# Changing an antibody against a bacterial monooxygenase

The surface this antibody covers spans a helix, the loop and strand that follow it, and a few neighboring residues. It belongs to an antibiotic biosynthesis monooxygenase from Alphaproteobacteria. All structures and outcomes here are computed, so the rankings reflect predictions and not measured binding.

Target: MNGHIDVPQERLAEVEAALPLHIELTRAEPGCLSFQVTPCPDVPGRFLVAESFADQTSFEAHQARTKASAWFAATQGIARDYQIRTEDN

Starting antibody Fv: VH: EVQLVESGGGLVQPGRSLRLSCTTSGFILEGYSISWFRQAPGKGLEWVGFIIIGEGVVTAEYAAFVKGRFTISRDDSRSIAYLQMTSLKPEDTAVYYCSRNDTQIYYAAYWGQGTLVTVSS VL: DILMTQTPLSLSVTPGQPASISCKSSQSLVDENGVTHLYWYLQKPGQSPQLLIYELSNRASGVPERFSGSGSGTDFTLKIRRVEAEDVGVYYCMQKFRRRLTFGQGTKVEIK

Folding the sequences together gives this model.
């Protein structure tokens, strides 16, 4: 899954505070192959999201954990622009 | 102002147990990972394991040589992480370091001074 | 676990001269998003380790520009353009490709 999230300035501190734990817990998930969330240099408040999971079950487990996380709470109501791709090979 | 201080090292006989403490200050354990590393006298660095602290879930990984003998844990109310070592062997003799990740770098950016564990008859 | 092999294990350098340390991994450290999970640490005499380079080539905060990291998926190099007296110590490469970490054996750098 690749894409971005645009964080309003008034919520930026809350989102940045929740981000380190979200990254650490996601990378520790058994099926997580890669996970990156980085500030976009060209667009203020934009965070680029890139993630890869071993299979659909691992991705769904990640989504379930994310929904219970501080990251989800901090980003709730913020528009997301993500693309999800499935690799057969 | 981020500080980590290891304690609890000493001389211990083979087969015995020892608990090391990593006392932290300048940050709240919730939201970070704590790693343990070791260094045998005159030898290189070796990763022992880590714990991720947050959201009520204990997530930990260990190096292969641990083979279930060590357990990393935490006490959030005291800002302390622990390394519980059991079935100690002479090859576990080392200086043990705890370390914290950095929000921008992710891995082992802050280190304590270390505590020496000597496993000897 | 991923094996990390450093060469040389020891290096004597005249002050002001360059130094180069090689590290080889037993498998690629490049993830599916193109990030290379290779790190360099320096342990100065009597001190705890300190991070120099993260994710292949990025210098940690406060690390002088004379330090640079480069490499491919399995072959990595730390370079010190002009070695200074405070650069003595043992240099380690480290990988954190997935959930488990491993270090190279270390390279001792001395001033001659």
């Amino acid at each position: 899954m690749n894409g971005h999230i645009d964080v309003p300035q008034e919520r930026l501190a809350e989102v940045e505070a929740a981000l380190p734990l979200h990254i650490e817990l996601t990378r520790a998930e058994p099926g997580c192959l890669s996970f990156q969330v980085t500030p976009c240099p060209d667009v203020p408040g934009r965070f680029l999201v890139a993630e890869s999971f071993a299979d659909q079950t691992s991705f769904e487990a990640h989504q379930a954990r994310t929904k219970a996380s501080a990251w989800f709470a901090a980003t709730q109501g913020i528009a997301r622009d993500y693309q999800i791709r499935t690799e057969d090979n | 102002e981020v500080q980590l201080v290891e304690s609890g090292g000493g001389l211990v006989q083979p087969g015995r147990s020892l608990r090391l403490s990593c006392t932290t200050s300048g940050f709240i354990l919730e939201g970070y990972s704590i790693s343990w590393f070791r260094q045998a006298p005159g030898k290189g660095l070796e990763w022992v394991g880590f714990i991720i602290i947050g959201e009520g879930v204990v997530t930990a990984e260990y190096a292969a040589f641990v083979k279930g003998r060590f357990t990393i844990s935490r006490d959030d109310s005291r800002s302390i992480a622990y390394l519980q070592m059991t079935s100690l062997k002479p090859e576990d003799t080392a200086v043990y370091y705890c370390s914290r990740n950095d929000t921008q770098i992710y891995y082992a950016a802050y280190w304590g001074q270390g505590t020496l564990v000597t496993v000897s008859s | 676990d991923i094996l990390m092999t450093q060469t040389p294990l020891s290096l004597s350098v005249t002050p002001g001269q360059p130094a180069s340390i090689s590290c080889k991994s037993s498998q690629s450290l490049v993830d599916e998003n193109g990030v290379t999970h290779l790190y360099w640490y320096l342990q100065k005499p009597g001190q705890s380790p300190q991070l120099l380079i993260y994710e292949l080539s990025n210098r940690a905060s406060g690390v002088p520009e004379r330090f640079s990291g480069s490499g491919s998926g399995t072959d990595f190099t730390l370079k010190i353009r002009r070695v200074e007296a405070e650069d003595v110590g043992v240099y380690y490469c480290m990988q954190k490709f997935r959930r488990r970490l491993t270090f190279g054996q270390g390279t001792k750098v001395e001033i001659k």

Numbering is sequential along each chain. H: and L: mark the antibody's heavy and light chains, and target residues have no prefix. Each trial modifies the working design, the best so far, and is compared with it.

## H:S33H/H:I52L

H:S33 in CDR-H1 hydrogen-bonds to E24, and H:I52 in CDR-H2 rests against E24 and L25 on the helix. What happens with histidine and leucine here?

The pair scores below the working design. No reliable pose emerges, so crowding at the helix is only a guess, and neither change can be singled out.

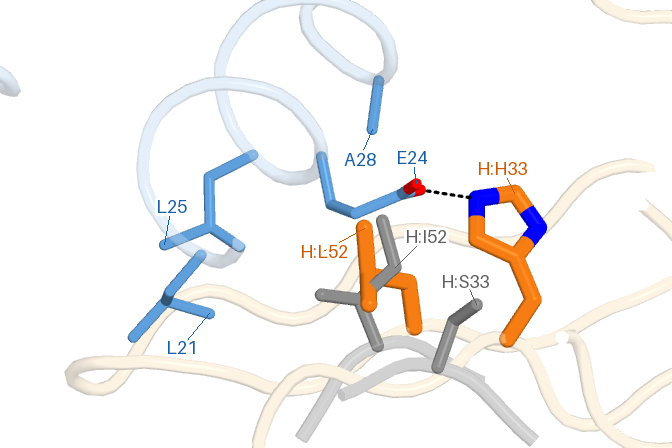
H:S33H/H:I52L near E24 and L25, with old side chains gray, new ones orange and target residues blue. Here and below, any dashes link polar atoms that lie close in one sampled model; the text follows the consensus of the predictions, so the two can differ.

## H:N101Y

H:N101 in CDR-H3 also hydrogen-bonds to E24. How does tyrosine compare?

It scores about level and is not kept. The ring lies against P20 and E24, perhaps offsetting the lost bond.

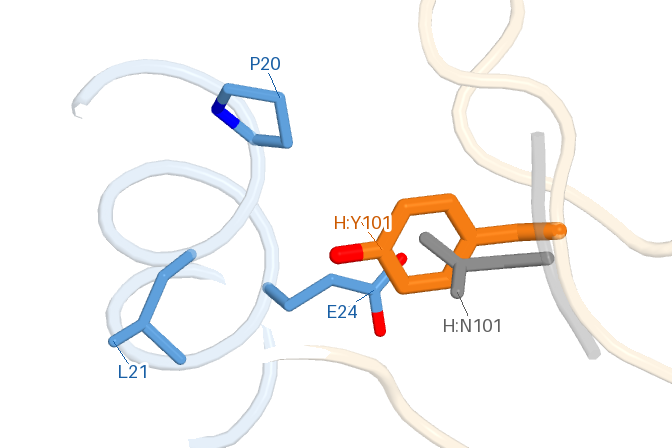
H:N101Y with P20, L21 and E24.

## L:R98L

L:R98 in CDR-L3 touches L33 and hydrogen-bonds to its backbone. What does leucine do in its place?

The variant scores below the working design. Its pose is uncertain, but leucine's side chain cannot donate a hydrogen bond, which may matter.

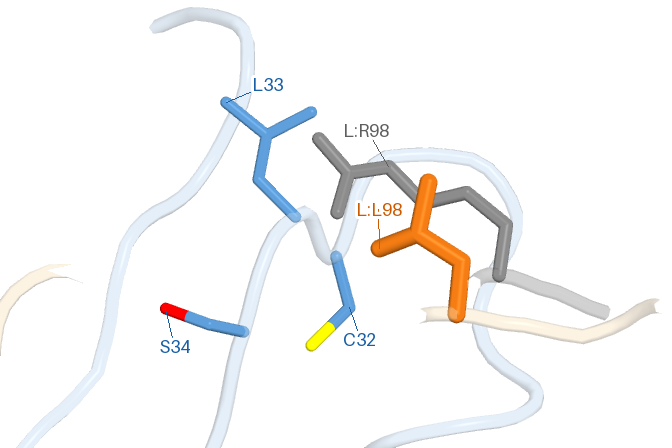
L:R98L with C32, L33 and S34.

## H:S33T/L:N33G

H:S33 bonds to E24, while L:N33 in CDR-L1 contacts S34 and A50, hydrogen-bonding to the former and to the latter's backbone. How do threonine and glycine fare?

Together they score above the working design, and both are kept. H:T33 preserves the E24 bond, and the backbone of L:G33 bonds to S34 and Q36, possibly because glycine lets the loop fit the strand more closely. Elsewhere, L:K96 gains a salt bridge to E24, H:Y106 meets P20 and L:R99 meets A28, while H:N101 loses its E24 bond. The credit cannot be divided.

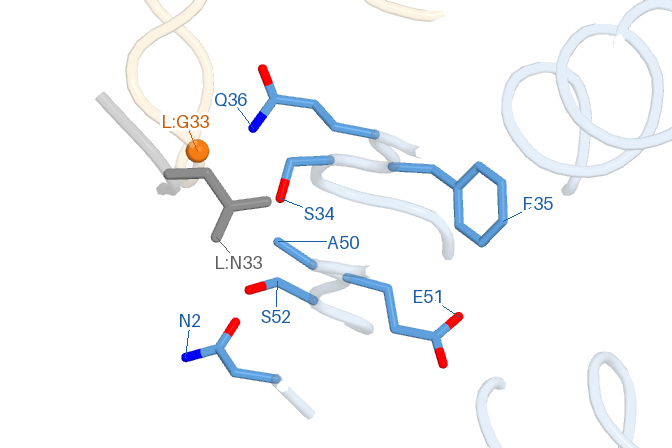
L:N33G with S34, Q36 and A50.

## L:R98N

L:R98 still holds the backbone of L33. Can asparagine stand in?

This change scores below the working design. Again no dependable pose appears. Since both a nonpolar and a short polar replacement lose ground, the site may need arginine's reach together with its hydrogen-bond donors.

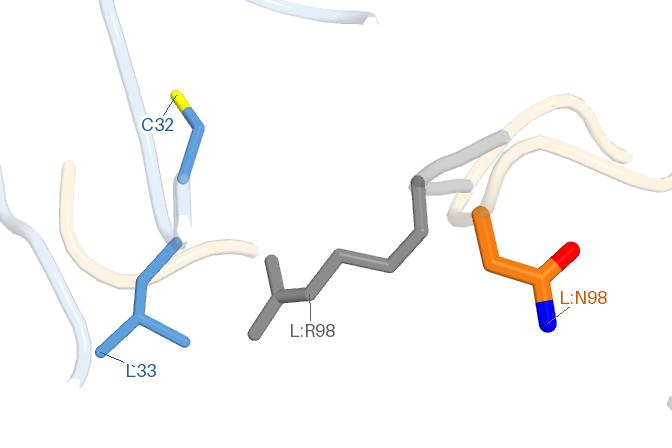
L:R98N with C32 and L33.

## L:E55Y

L:E55 in CDR-L2 forms a salt bridge with R27. What follows if it becomes tyrosine?

The result scores below the working design. Tyrosine hydrogen-bonds to R27 but lacks the complementary charge, a likely cost. The L:K96 salt bridge, the L:G33 bond to Q36 and the L:R99 packing on A28 also disappear.

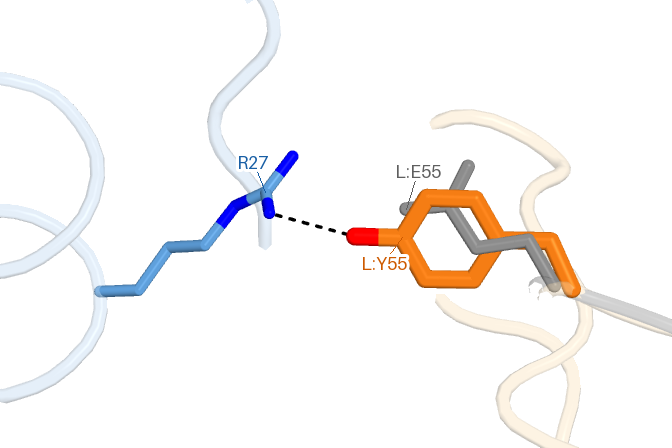
L:E55Y with R27.

## H:T103R

H:T103 in CDR-H3 sits against P20. What is the effect of a long, positive arginine?

Arginine scores above the working design and is carried forward. It still touches P20, so the contacts alone do not explain the gain, though its charge may suit nearby E24.

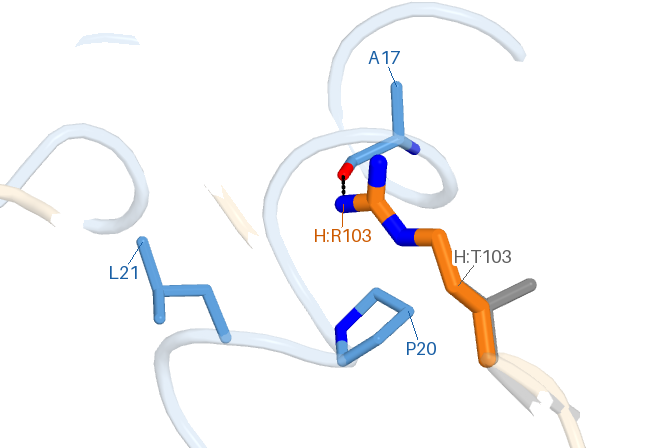
H:T103R with A17, P20 and L21.

## H:E55Y/H:R103K

H:E55 in CDR-H2 touches L21, L25 and S69, forms a salt bridge with R65 and bonds to the backbone of A70. H:R103 rests on P20. How do tyrosine and lysine compare?

This combination scores below the working design. H:Y55 retains the packing and backbone bond and adds packing on A70, but loses the salt bridge, while H:K103 only grazes P20. Either loss could be responsible.

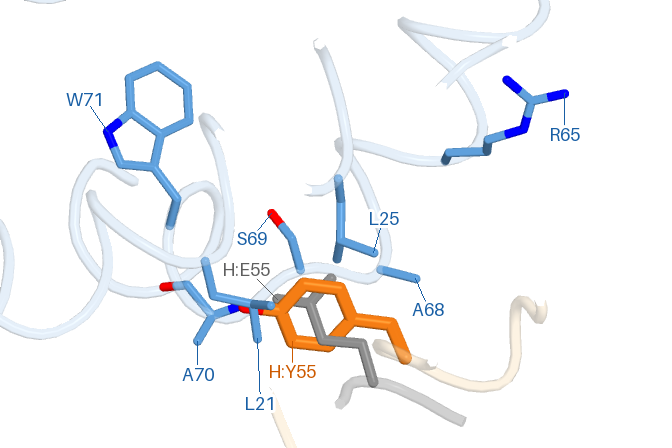
H:E55Y with L21, L25, R65, S69 and A70.

## H:G31D/H:G54A

H:G31 in CDR-H1 brushes L21, and H:G54 in CDR-H2 brushes L21 and L25. What comes of giving them side chains?

The variant scores below the working design. H:A54 packs against both leucines, while H:D31 makes no lasting contact. These contacts leave the drop unexplained, though either loop may depend on glycine's flexibility.

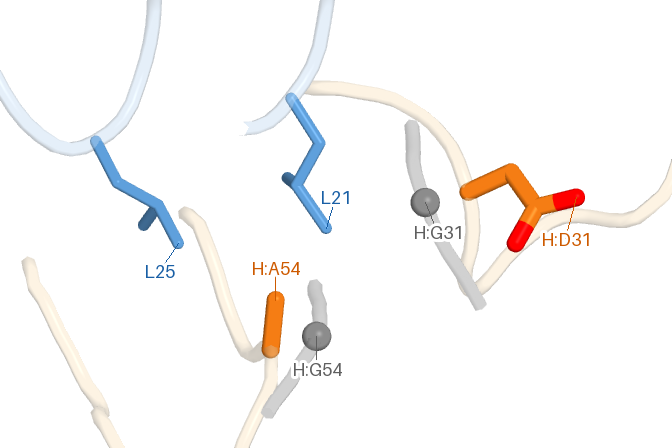
H:G31D/H:G54A with L21 and L25.

## H:T59F

H:T59 in CDR-H2 just reaches L25 and A28. How does phenylalanine fare?

It scores above the working design and is adopted. The ring contacts L25, A28, E29, P30 and R65, probably covering a largely nonpolar patch at the helix's end that threonine is too small to fill.

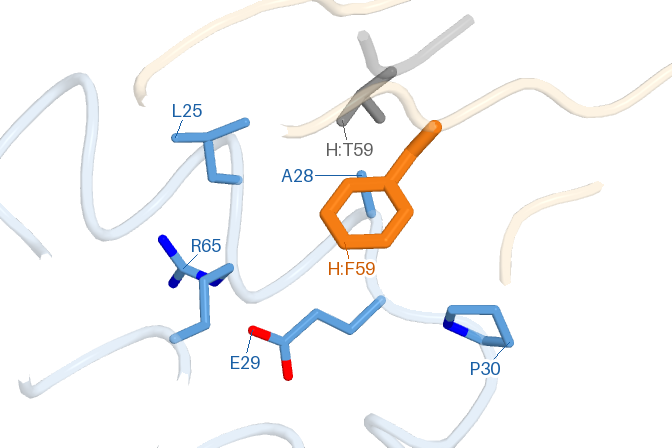
H:T59F with L25, A28, E29, P30 and R65.

## H:R103Y/L:A60F

H:R103 now makes a salt bridge with E24 as well as touching P20. L:A60 in CDR-L2 has no stable target contact. What do two aromatic residues bring?

They score below the working design. H:Y103 keeps P20 but loses the salt bridge, and H:Y106 loses its packing on P20, I23 and E24. L:F60 stays clear of the target, making H:R103Y the likelier cause, though it is not tested alone.

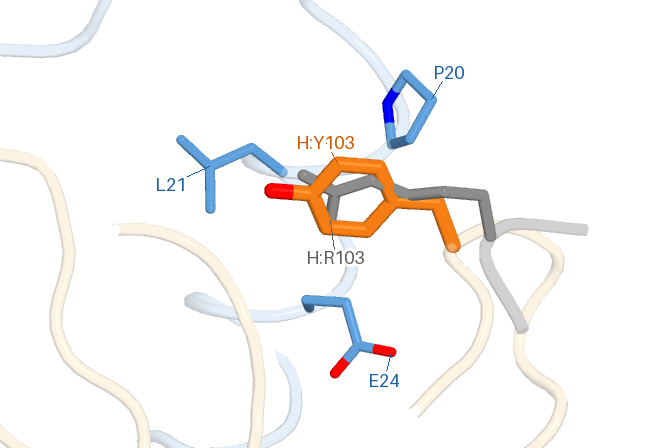
H:R103Y with P20, L21 and E24.

## L:R99Y

L:R99 in CDR-L3 lies along A28, E29 and P30 and bonds to the backbone of E29. What happens with tyrosine?

Tyrosine scores below the working design. It bonds to the backbone of G31 instead and packs only against P30. Flexible arginine may follow this loop better than a rigid ring.

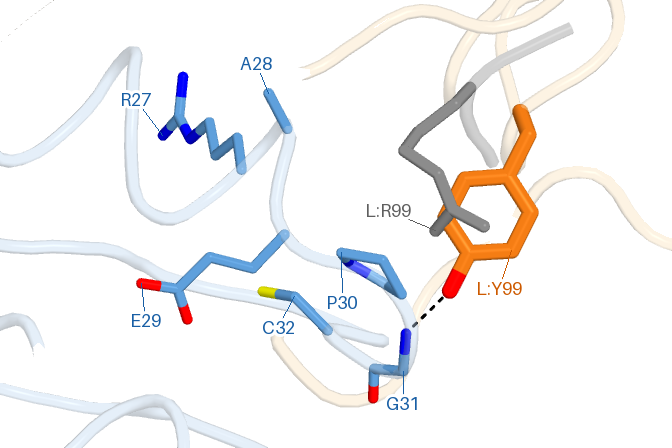
L:R99Y with A28, E29, P30 and G31.

## H:Y107I/L:F97L

Neither H:Y107 in CDR-H3 nor L:F97 in CDR-L3 touches the target consistently. Does making them aliphatic matter?

The pair scores above the working design, and both changes stay. H:I107 makes no lasting contact, L:L97 only skims L33, and L:G33 loses its Q36 bond. The contacts do not account for the gain, which could come from altered loop shape.

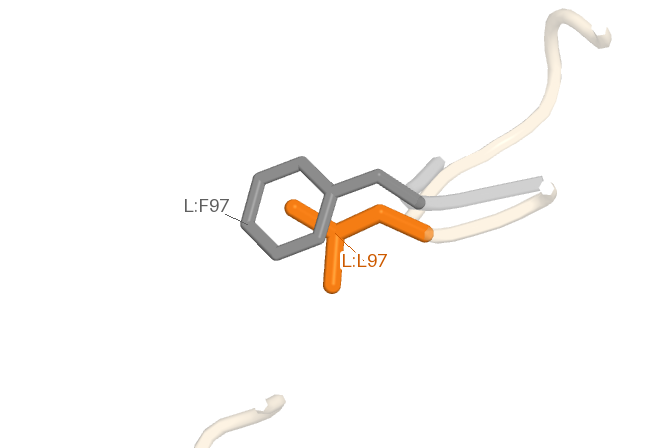
Close-up of L:F97L, with no target residue near enough to draw.

## H:Y32R/L:R99M

H:Y32 in CDR-H1 grazes E24, while L:R99 currently touches P30 and bonds to the backbone of A28. What is the effect of arginine and methionine, respectively?

This design scores far below the working design. H:R32 still only grazes E24, and L:M99 packs against A28 without a hydrogen bond. H:R103 loses its salt bridge, though L:G33 regains Q36. The lost polar contacts may explain the fall, but neither change is isolated.

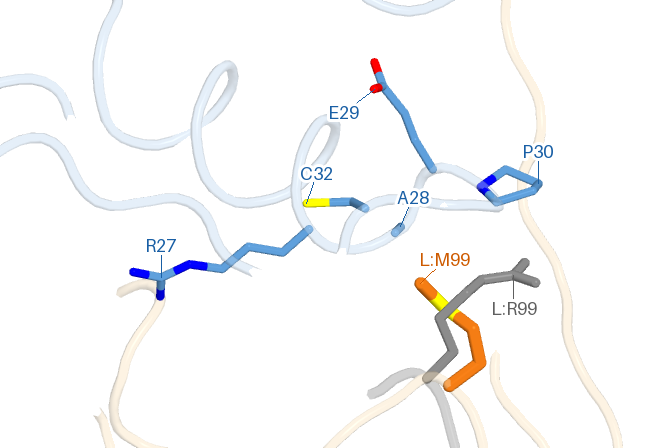
L:R99M with A28, E29 and P30.

## L:V35D

L:V35 in CDR-L1 leans on Q36 in the strand. How does a negative charge fare here?

Aspartate scores about the same as the working design, so valine stays. It hydrogen-bonds to Q36, as L:G33 again does, apparently an even trade for valine's packing.

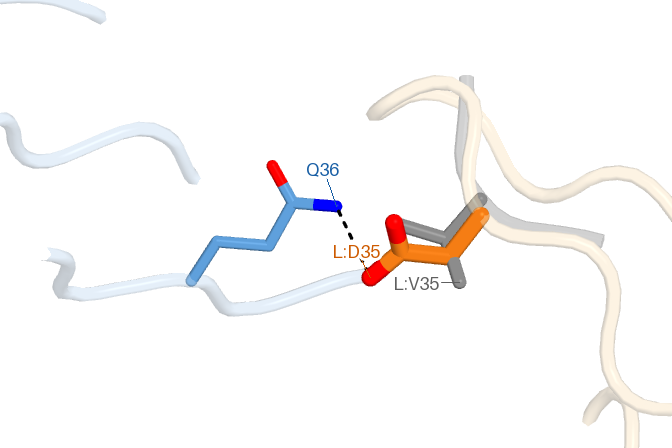
L:V35D with Q36.

## L:V35T

Threonine resembles valine in shape but carries a hydroxyl. What happens when it takes L:V35's place against Q36?

The score hardly moves, and valine is retained. Threonine also bonds to Q36, suggesting that this site accepts packing or hydrogen bonding from a small residue.

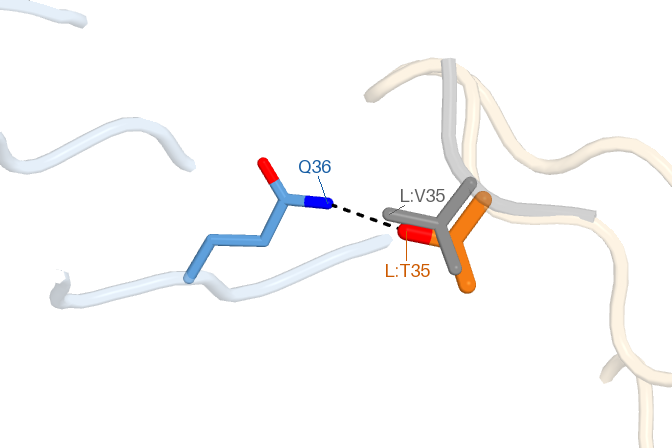
L:V35T with Q36.

## H:G54E/H:F59H

H:G54 lightly touches L25, and H:F59 spans L25, A28, E29, P30 and R65. How do glutamate and histidine compare?

They score far below the working design. H:E54 contacts L21, L25 and S69 and bonds to R65 and the A70 backbone, but H:E55 loses both leucines and its R65 salt bridge. H:H59 retains only L25. L:G33 regains Q36 and L:R99 packs on A28. One glutamate seems mainly to displace the other while the ring's coverage shrinks, and either change could drive the fall.

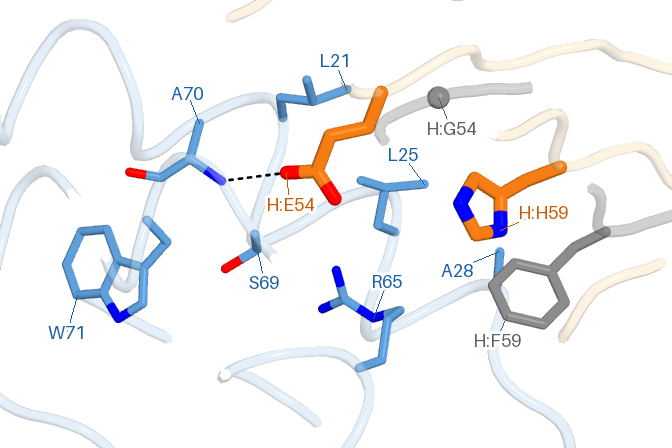
H:G54E/H:F59H with L21, L25, A28, R65, S69 and A70.

## What the target wants

The best design carries H:S33T/H:T59F/H:T103R/H:Y107I/L:N33G/L:F97L. It scores far above the start, with a confidently predicted interface.

Final antibody Fv: VH: EVQLVESGGGLVQPGRSLRLSCTTSGFILEGYTISWFRQAPGKGLEWVGFIIIGEGVVFAEYAAFVKGRFTISRDDSRSIAYLQMTSLKPEDTAVYYCSRNDRQIYIAAYWGQGTLVTVSS VL: DILMTQTPLSLSVTPGQPASISCKSSQSLVDEGGVTHLYWYLQKPGQSPQLLIYELSNRASGVPERFSGSGSGTDFTLKIRRVEAEDVGVYYCMQKLRRRLTFGQGTKVEIK

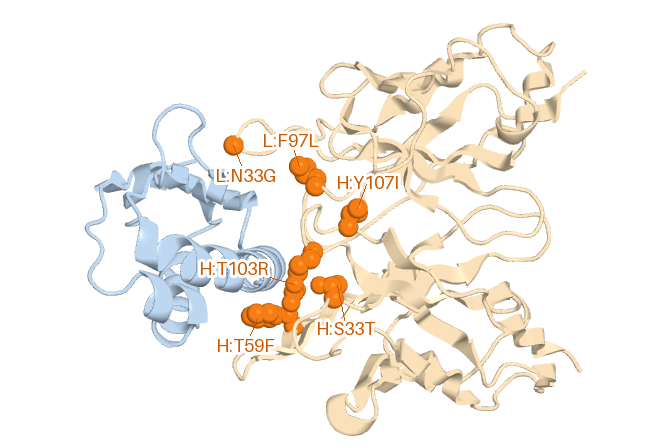
The final complex, with the target pale blue, the antibody pale orange and changed side chains as orange spheres.

Along the helix, the predictions favor hydrogen-bond donors and positive charge around E24, supplied in the final model by H:T33, H:N101 and H:R103. They also favor nonpolar cover, with H:Y106 over P20 and I23, H:I52 on L25, and a large hydrophobic ring at H:F59 reaching from L25 to P30.

Acidic partners appear to suit the target's arginines, with H:E55 facing R65 and, in an earlier model, L:E55 facing R27. The backbones of L33 and the loop starting after A28 seem to suit long donors, namely L:R98 and L:R99. L:V35 tolerates small polar replacements. L:G33, H:I107 and L:L97 are favored, but only as members of tested pairs.

The predictions argue against replacing those arginines or trading salt bridges for tyrosine contacts. More tentatively, since the evidence comes from paired changes, they discourage adding a side chain at H:G54 or placing histidine at H:T33 or H:F59.